Reshaping a Nanobody's Contacts with a Nif11-like Leader Peptide

The surface covered here is mostly helical and mostly greasy. I10, L14, V42, M57, L61 and M65 give the target a hydrophobic patch, and charged residues sit around it: E7 on one side, R68 and K69 on another. The target is a Nif11-like leader peptide family protein from Polyangium, possibly one domain of a longer chain. Leader peptides of this kind typically guide the enzymes that modify an attached natural-product precursor.

Target sequence: MSKKSVEELIGRALTDVEFRKKLLAAPEATLTAEGYEAGPEVIEAIKSANPDEVNAMAQGLESQMAQRKAAS

The binder is a nanobody, a single antibody domain that reaches its target mainly through three loops, CDR1, CDR2 and CDR3. Residues are numbered sequentially along each chain.

Starting nanobody: QVQLQESGGGLVQAGGSLRLSCAVSGSTLFLFIDDWYRQAPGKQRELVASLFFGGKAEYADSVKGRFTITRDNAKNTVYLQMNSLKPEDTAVYYCHAFRFFLTPAFGAYTYWGQGTQVTVSS

Folding the sequences together gives this model.
Amino acid sequence: MSKKSVEELIGRALTDVEFRKKLLAAPEATLTAEGYEAGPEVIEAIKSANPDEVNAMAQGLESQMAQRKAAS
Amino acid sequence: QVQLQESGGGLVQAGGSLRLSCAVSGSTLFLFIDDWYRQAPGKQRELVASLFFGGKAEYADSVKGRFTITRDNAKNTVYLQMNSLKPEDTAVYYCHAFRFFLTPAFGAYTYWGQGTQVTVSS
Repeated sequence: MSKKSVEELIGRALTDVEFRKKLLAAPEATLTAEGYEAGPEVIEAIKSANPDEVNAMAQGLESQMAQRKAAS
Repeated sequence: QVQLQESGGGLVQAGGSLRLSCAVSGSTLFLFIDDWYRQAPGKQRELVASLFFGGKAEYADSVKGRFTITRDNAKNTVYLQMNSLKPEDTAVYYCHAFRFFLTPAFGAYTYWGQGTQVTVSS
């Protein structure tokens, strides 16, 4: 079973509310259970993340994706 | 500082193929969305292709089935393979990147390349 990328991890964290909640609450356990590989710098960023700022980034990403789908 | 540099443009006959490259330099940012836009003389810039995190691609109807966007993460380079080219594909092609970073604080940034000319002769 191959490990999932950090880019997939961050994208899922920003688009899946329930996964985001689990990840912010228990980063290492969530990463292991879901099969993600993340280095210490990413893990520490997740642990120190402000949930309100992460939610704002999630809204921003959603807007960017919607713009592209509407233009296609 | 993140910088985008396009290459691979040129003159090609209708029906031909061309592969554009967009090298992304100077970044430890996480890669989330890469796009190709194009702008023909006297026209508005239009979205051609997007590659989202996770590898999902979206295309403008006018290029669907002919163009393919890909990314080589090891080289931090985005490609646009353009097949079955038509004169109406003539434009300056721009790469565009939407990136997130986690440190020192969460942020989202967009970056544009300088553009590369593609000319398709009939």

In the starting model, phenylalanines from all three loops cover the greasy patch, while the binder's D35 forms a salt bridge with the target's R68. Every structure and every outcome below was computed, not measured, so none of it shows that a design really binds. Each variant was compared with the best design so far.

The first variant carried F52I and F53L, neighbors in CDR2. Honestly, the F52I/F53L mutant looked like a wash in the predictions, and the start remained the best design so far. I52 kept the old contacts with the target's M65 and R68, while L53 held G11 and M65 but let go of L61. One greasy side chain replaced another at both positions, which may be why so little changed.

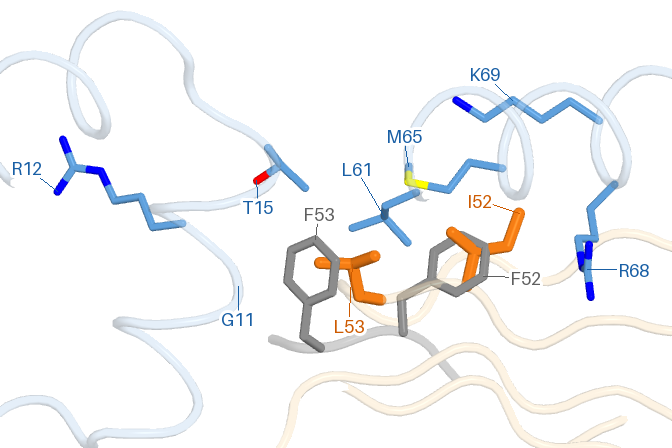
F52I and F53L near the target's G11, L61, M65 and R68, with the old side chains in gray, the new ones in orange and the target's residues in blue. These views use one predicted model apiece and draw its polar contacts as dashes; the text goes by what most predictions agree on, which may be fewer bonds.

Next came F32W in CDR1 with F53Y in CDR2. After F32W/F53Y, the predicted affinity for the target was the same, so the start was kept again. F32 had rested on I10 and G11, but W32 only grazed E7. Y53 touched E7 and G11 in place of G11, L61 and M65, and the unchanged F30 lost V6 and I10 while L31 gained I10. These shifts may have offset one another.

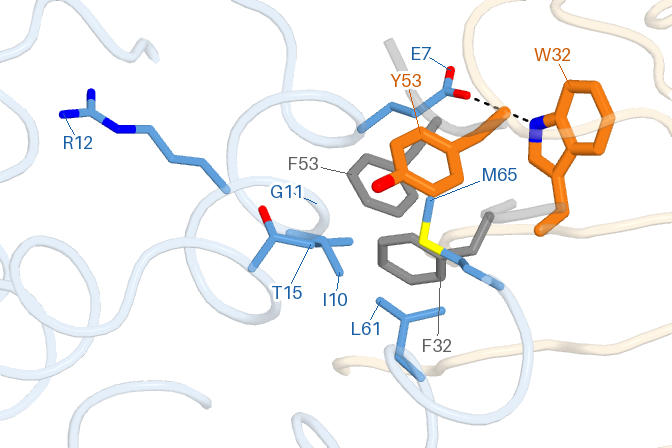
F32W and F53Y near the target's E7, I10, G11, L61 and M65.

The third variant changed two charged CDR2 residues, K56E and E58H. K56E/E58H likely favored complex formation, by the model's estimate, and the pair was carried forward. K56 had placed its positive charge close to the target's K69, also positive; E56 replaced that with a negative charge, though it made only slight contact. H58 settled against K69, which E58 had scarcely reached. Relief of the like-charge clash is a plausible reason, but the two mutations were not tested apart.

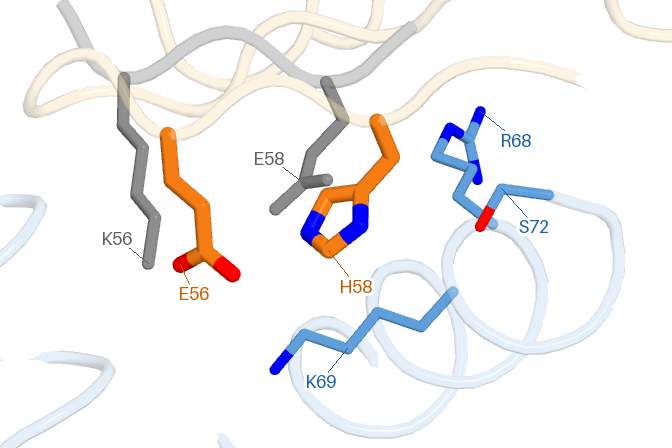
K56E and E58H near the target's R68, K69 and S72.

On that new background, F53Y returned, now with F98R in CDR3. Honestly, the F53Y/F98R mutant looked like a large step backward in the predictions, and it was dropped. F53 had been touching G11 and F98 had been touching Q64, but the variant's modelled arrangement was too uncertain to read new contacts from. F53Y had been neutral earlier beside F32W, so the charged arginine may be the heavier burden, although the background had changed too.

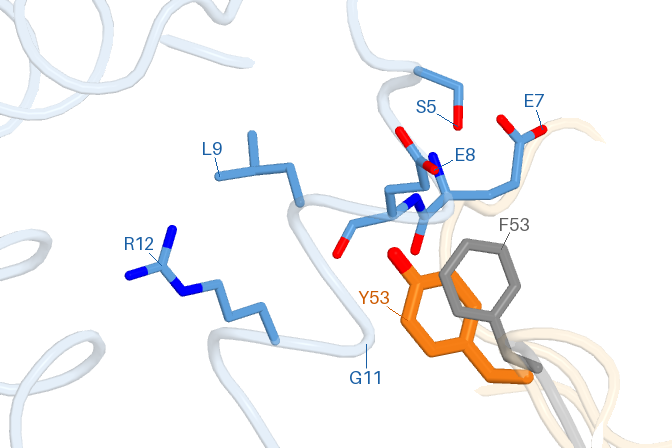
F53Y, laid onto the earlier design's pose, near the target's E7, E8, G11 and R12.

The fifth variant paired F52Y in CDR2 with L102M in CDR3. After F52Y/L102M, the predicted affinity for the target was lower, and the best design so far stood. F52 had lain across M65, R68 and K69, and L102 had filled in against I10 and V42. No trustworthy placement emerged for Y52 or M102, so the contacts cannot say which change did the harm.

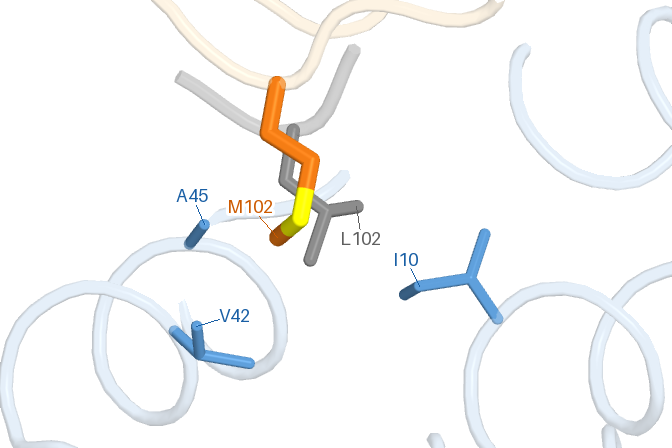
L102M near the target's I10, V42 and A45.

Two CDR1 residues changed next, F30K and I33H. F30K/I33H likely disfavored complex formation, and by a wide predicted margin, so neither was kept. F30 had touched V6, and I33 had sat between L61 and the R68 side of the site. The variant's binding arrangement could not be modelled reliably. Both mutations put polar or charged groups where greasy ones had been, a likely cost that cannot be divided between them.

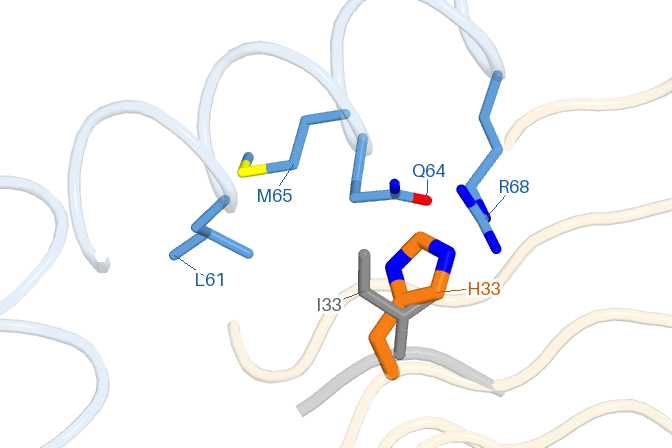
I33H, laid onto the earlier design's pose, near the target's L61, Q64, M65 and R68.

The seventh variant combined F32L in CDR1 with A108M in CDR3. Honestly, the F32L/A108M mutant looked like an improvement in the predictions, and it became the best design so far. F32 had touched only G11, whereas L32 reached L14 and L61. A108 had no steady contact, and M108 now covered M57 and L61. Elsewhere L102 lost I10 and F106 lost A45, so the likeliest explanation is the added greasy cover over L14, M57 and L61.

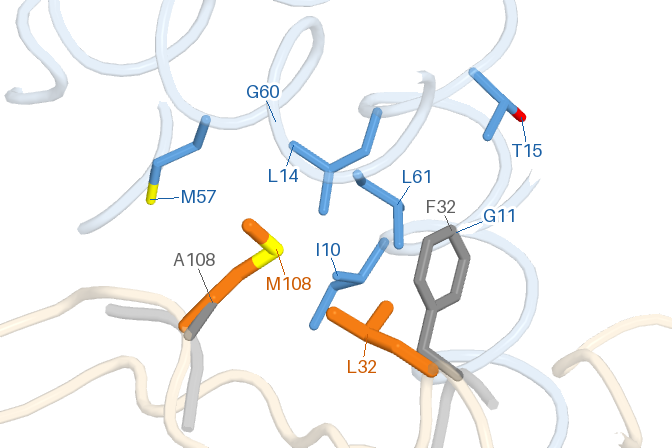
F32L and A108M near the target's I10, L14, M57 and L61.

Two adjacent CDR3 residues followed, L102F and T103I. After L102F/T103I, the predicted affinity for the target was the same, and the design was not carried forward. L102 had touched V42 and A45; F102 kept both and added I10. T103 had no steady contact, and neither did I103. The extra contact with I10 brought no visible gain, and the contacts don't show why.

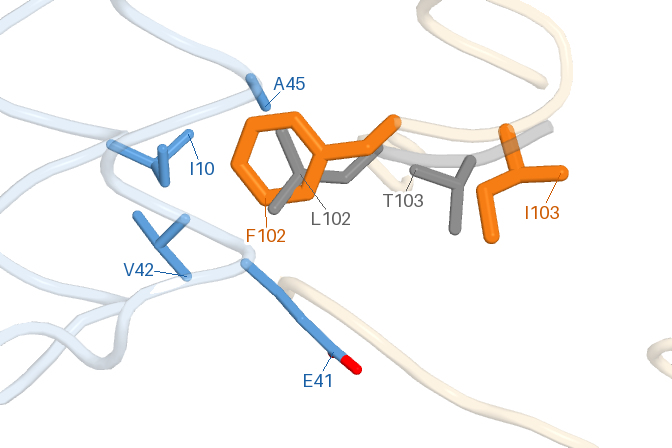
L102F and T103I near the target's I10, E41, V42 and A45.

The ninth variant held F106L and G107R, also in CDR3. F106L/G107R likely left complex formation unaffected, according to the model, so the best design so far did not change. F106 had leaned on M57, while L106 moved to A45 and A49. R107 made only glancing contact with E53 and M57. Leucine is still greasy, which fits the small effect.

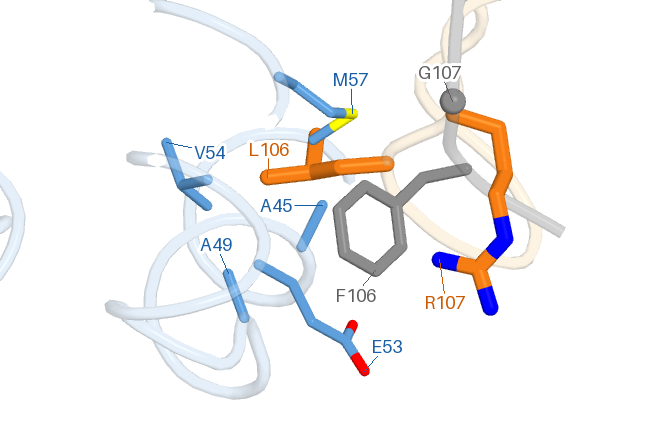
F106L and G107R near the target's A45, A49, E53 and M57.

Then came D35Y in CDR1 and H58Q in CDR2. Honestly, the D35Y/H58Q mutant looked like a large step backward in the predictions, and both mutations were discarded. D35 had held R68 through a salt bridge, and H58 had rested on K69 and S72. The new contacts could not be modelled with confidence. Tyrosine has no negative charge to pair with R68, so losing the salt bridge is a reasonable suspect, though H58Q may have contributed.

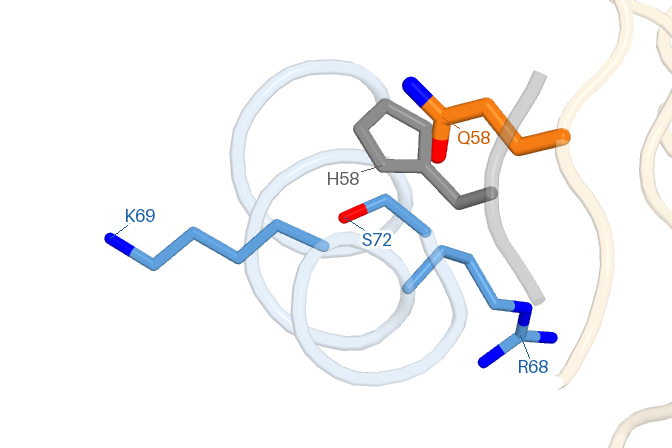
H58Q near the target's R68, K69 and S72.

L32P in CDR1 was joined by T103K in CDR3. After L32P/T103K, the predicted affinity for the target was the same, and the earlier design was retained. L32 had touched L14 and L61; P32 kept only L61, while neighboring F30 picked up G11 and L14 and lost V6. K103 formed a salt bridge with the target's E41. That new charge pair came with no overall gain, perhaps because the change in CDR1 offset it.

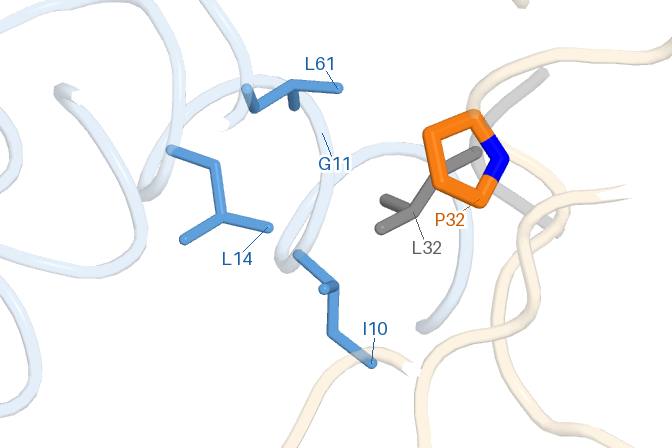
L32P near the target's I10, G11, L14 and L61.

The twelfth variant trimmed two aromatics, F30V in CDR1 and F98I in CDR3. F30V/F98I likely favored complex formation in the model, and the pair was carried forward. F30 had touched V6, E7 and I10; V30 kept E7 and I10. I98 stayed on Q64, just as F98 had, and the unchanged F106 gained A45. Smaller greasy side chains evidently sufficed in the model, but these modest shifts don't fully explain the gain.

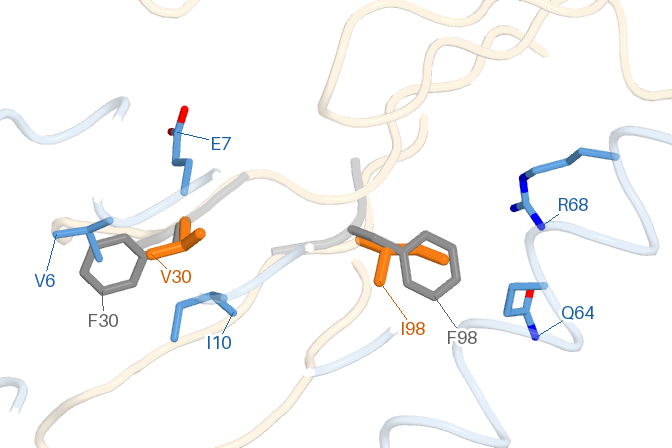
F30V and F98I near the target's V6, E7, I10 and Q64.

V30I was then tried with I33S, both in CDR1. Honestly, the V30I/I33S mutant looked like a large step backward in the predictions, so V30 and I33 stayed. I30 kept E7 and I10 and regained V6. I33 had covered L61 and R68, but the small, polar S33 only brushed R68. F52, F53 and H58 each lost a contact as well. The lost greasy contact at position 33 is the likelier cause, though the pair was never split.

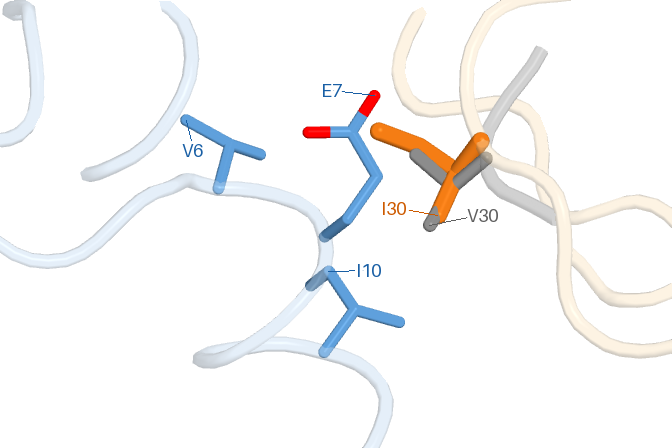
V30I near the target's V6, E7 and I10.

The next variant carried L31F in CDR1 and S50G in CDR2. After L31F/S50G, the predicted affinity for the target was the same, and the best design so far held. F31 rested on E7, as L31 had. S50 had touched R68, and G50, with no side chain, had no steady contact. H58 gained R68 while D35 lost some of its packing there, which may have evened things out.

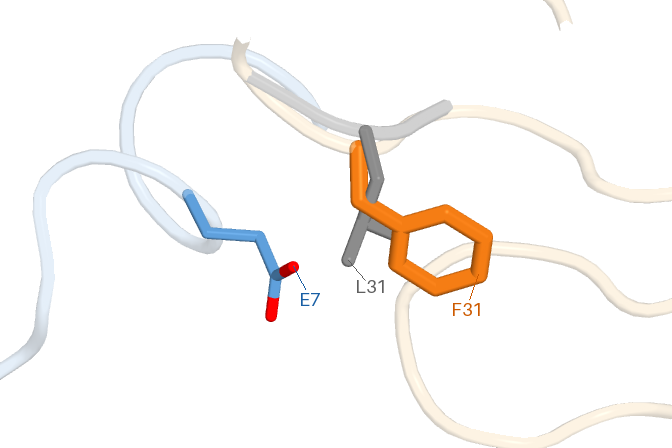
L31F near the target's E7.

F53Q in CDR2 came with F106I in CDR3. F53Q/F106I likely favored complex formation, in the model's view, and this became the best design so far. F53 had covered G11, T15 and M65. Q53 gave those up for E7, where its side chain hydrogen-bonded to the target's backbone, and L31 added a backbone hydrogen bond to E7. I106 kept M57 but lost A45, A49 and V54. The new polar contacts at E7 may account for the gain, though F106I could have helped.

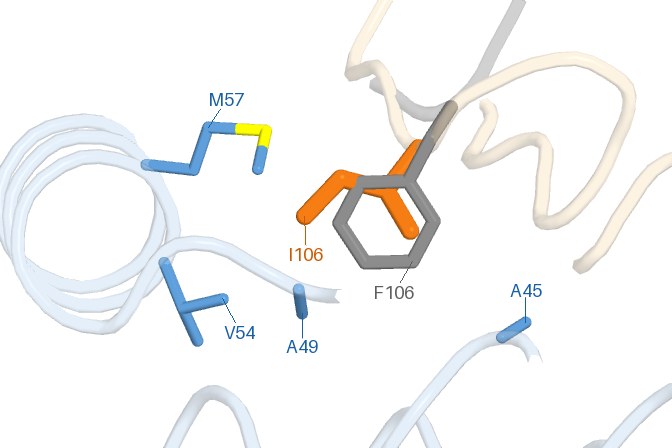
F106I near the target's A45, A49, V54 and M57.

D34T in CDR1 and A105G in CDR3 changed two residues without steady target contacts. Honestly, the D34T/A105G mutant looked like a large step backward in the predictions, and it was set aside. No dependable pose came out for the variant. With no direct contacts to lose, the interface doesn't explain the drop; glycine's added flexibility in CDR3 is one possibility.

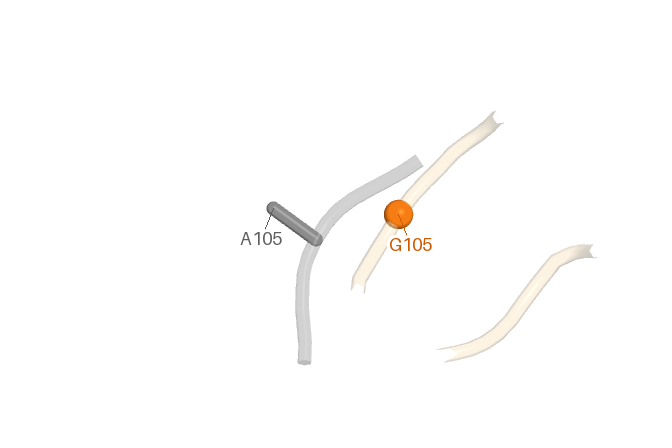
A105G, with no target residue close enough to be drawn.

The last variant joined F52L in CDR2 to L102P in CDR3. After F52L/L102P, the predicted affinity for the target was much lower, and the previous design was kept. L52 held M65, R68 and K69, just as F52 had. P102 kept I10 but lost V42 and A45, and Q53 lost its contacts with E7, including the hydrogen bond. Those losses plausibly explain the drop, with L102P the stronger suspect of the two.

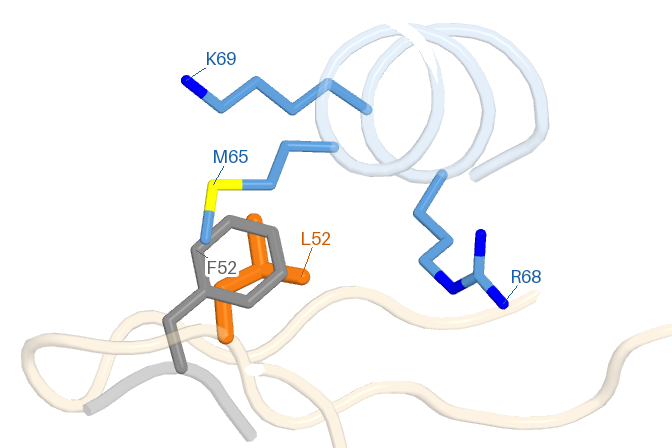
F52L near the target's M65, R68 and K69.

The best design overall was therefore the one that gained F53Q and F106I, on top of K56E, E58H, F32L, A108M, F30V and F98I. It was predicted to be far better than the start, with a confidently modelled interface.

Final nanobody: QVQLQESGGGLVQAGGSLRLSCAVSGSTLVLLIDDWYRQAPGKQRELVASLFQGGEAHYADSVKGRFTITRDNAKNTVYLQMNSLKPEDTAVYYCHAIRFFLTPAIGMYTYWGQGTQVTVSS

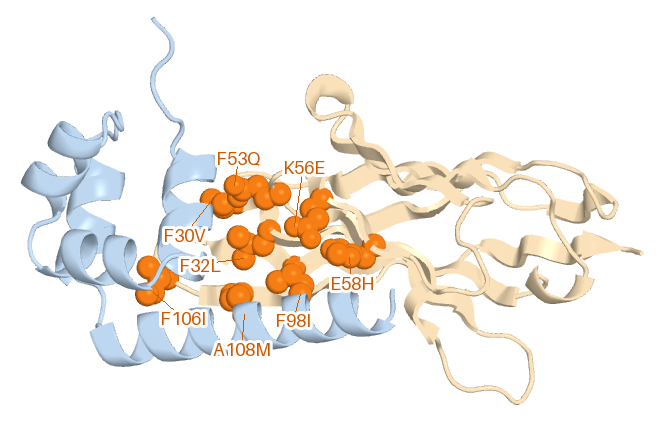
The whole final complex, with the target in pale blue, the binder in pale orange and the side chains that differ from the start as orange spheres.

What do the predictions favor against this target? Over I10, L14, M57 and L61, they favor greasy side chains that need not be aromatic: V30, L32, F100 and M108 do this work in the final model. I33 belongs to the same group, since both variants that made it polar fell far, though each carried a second mutation. L102 should probably stay greasy too: phenylalanine was tolerated there, while the variants with methionine and proline did worse alongside changes at F52.

Around R68, the predictions favor keeping the negative charge of D35. Near K69, they favor avoiding a positive charge at position 56, with histidine at 58. At E7, a polar side chain such as Q53 can serve through a hydrogen bond, although greasy residues at 53 were also tolerated. Position 98 accepted isoleucine in an improved variant, while arginine there came with a large loss. Finally, D34 and A105 deserve caution even without touching the target, because changing them together was predicted to be costly. Most of these lessons come from paired mutations, so single changes would be the natural way to test them.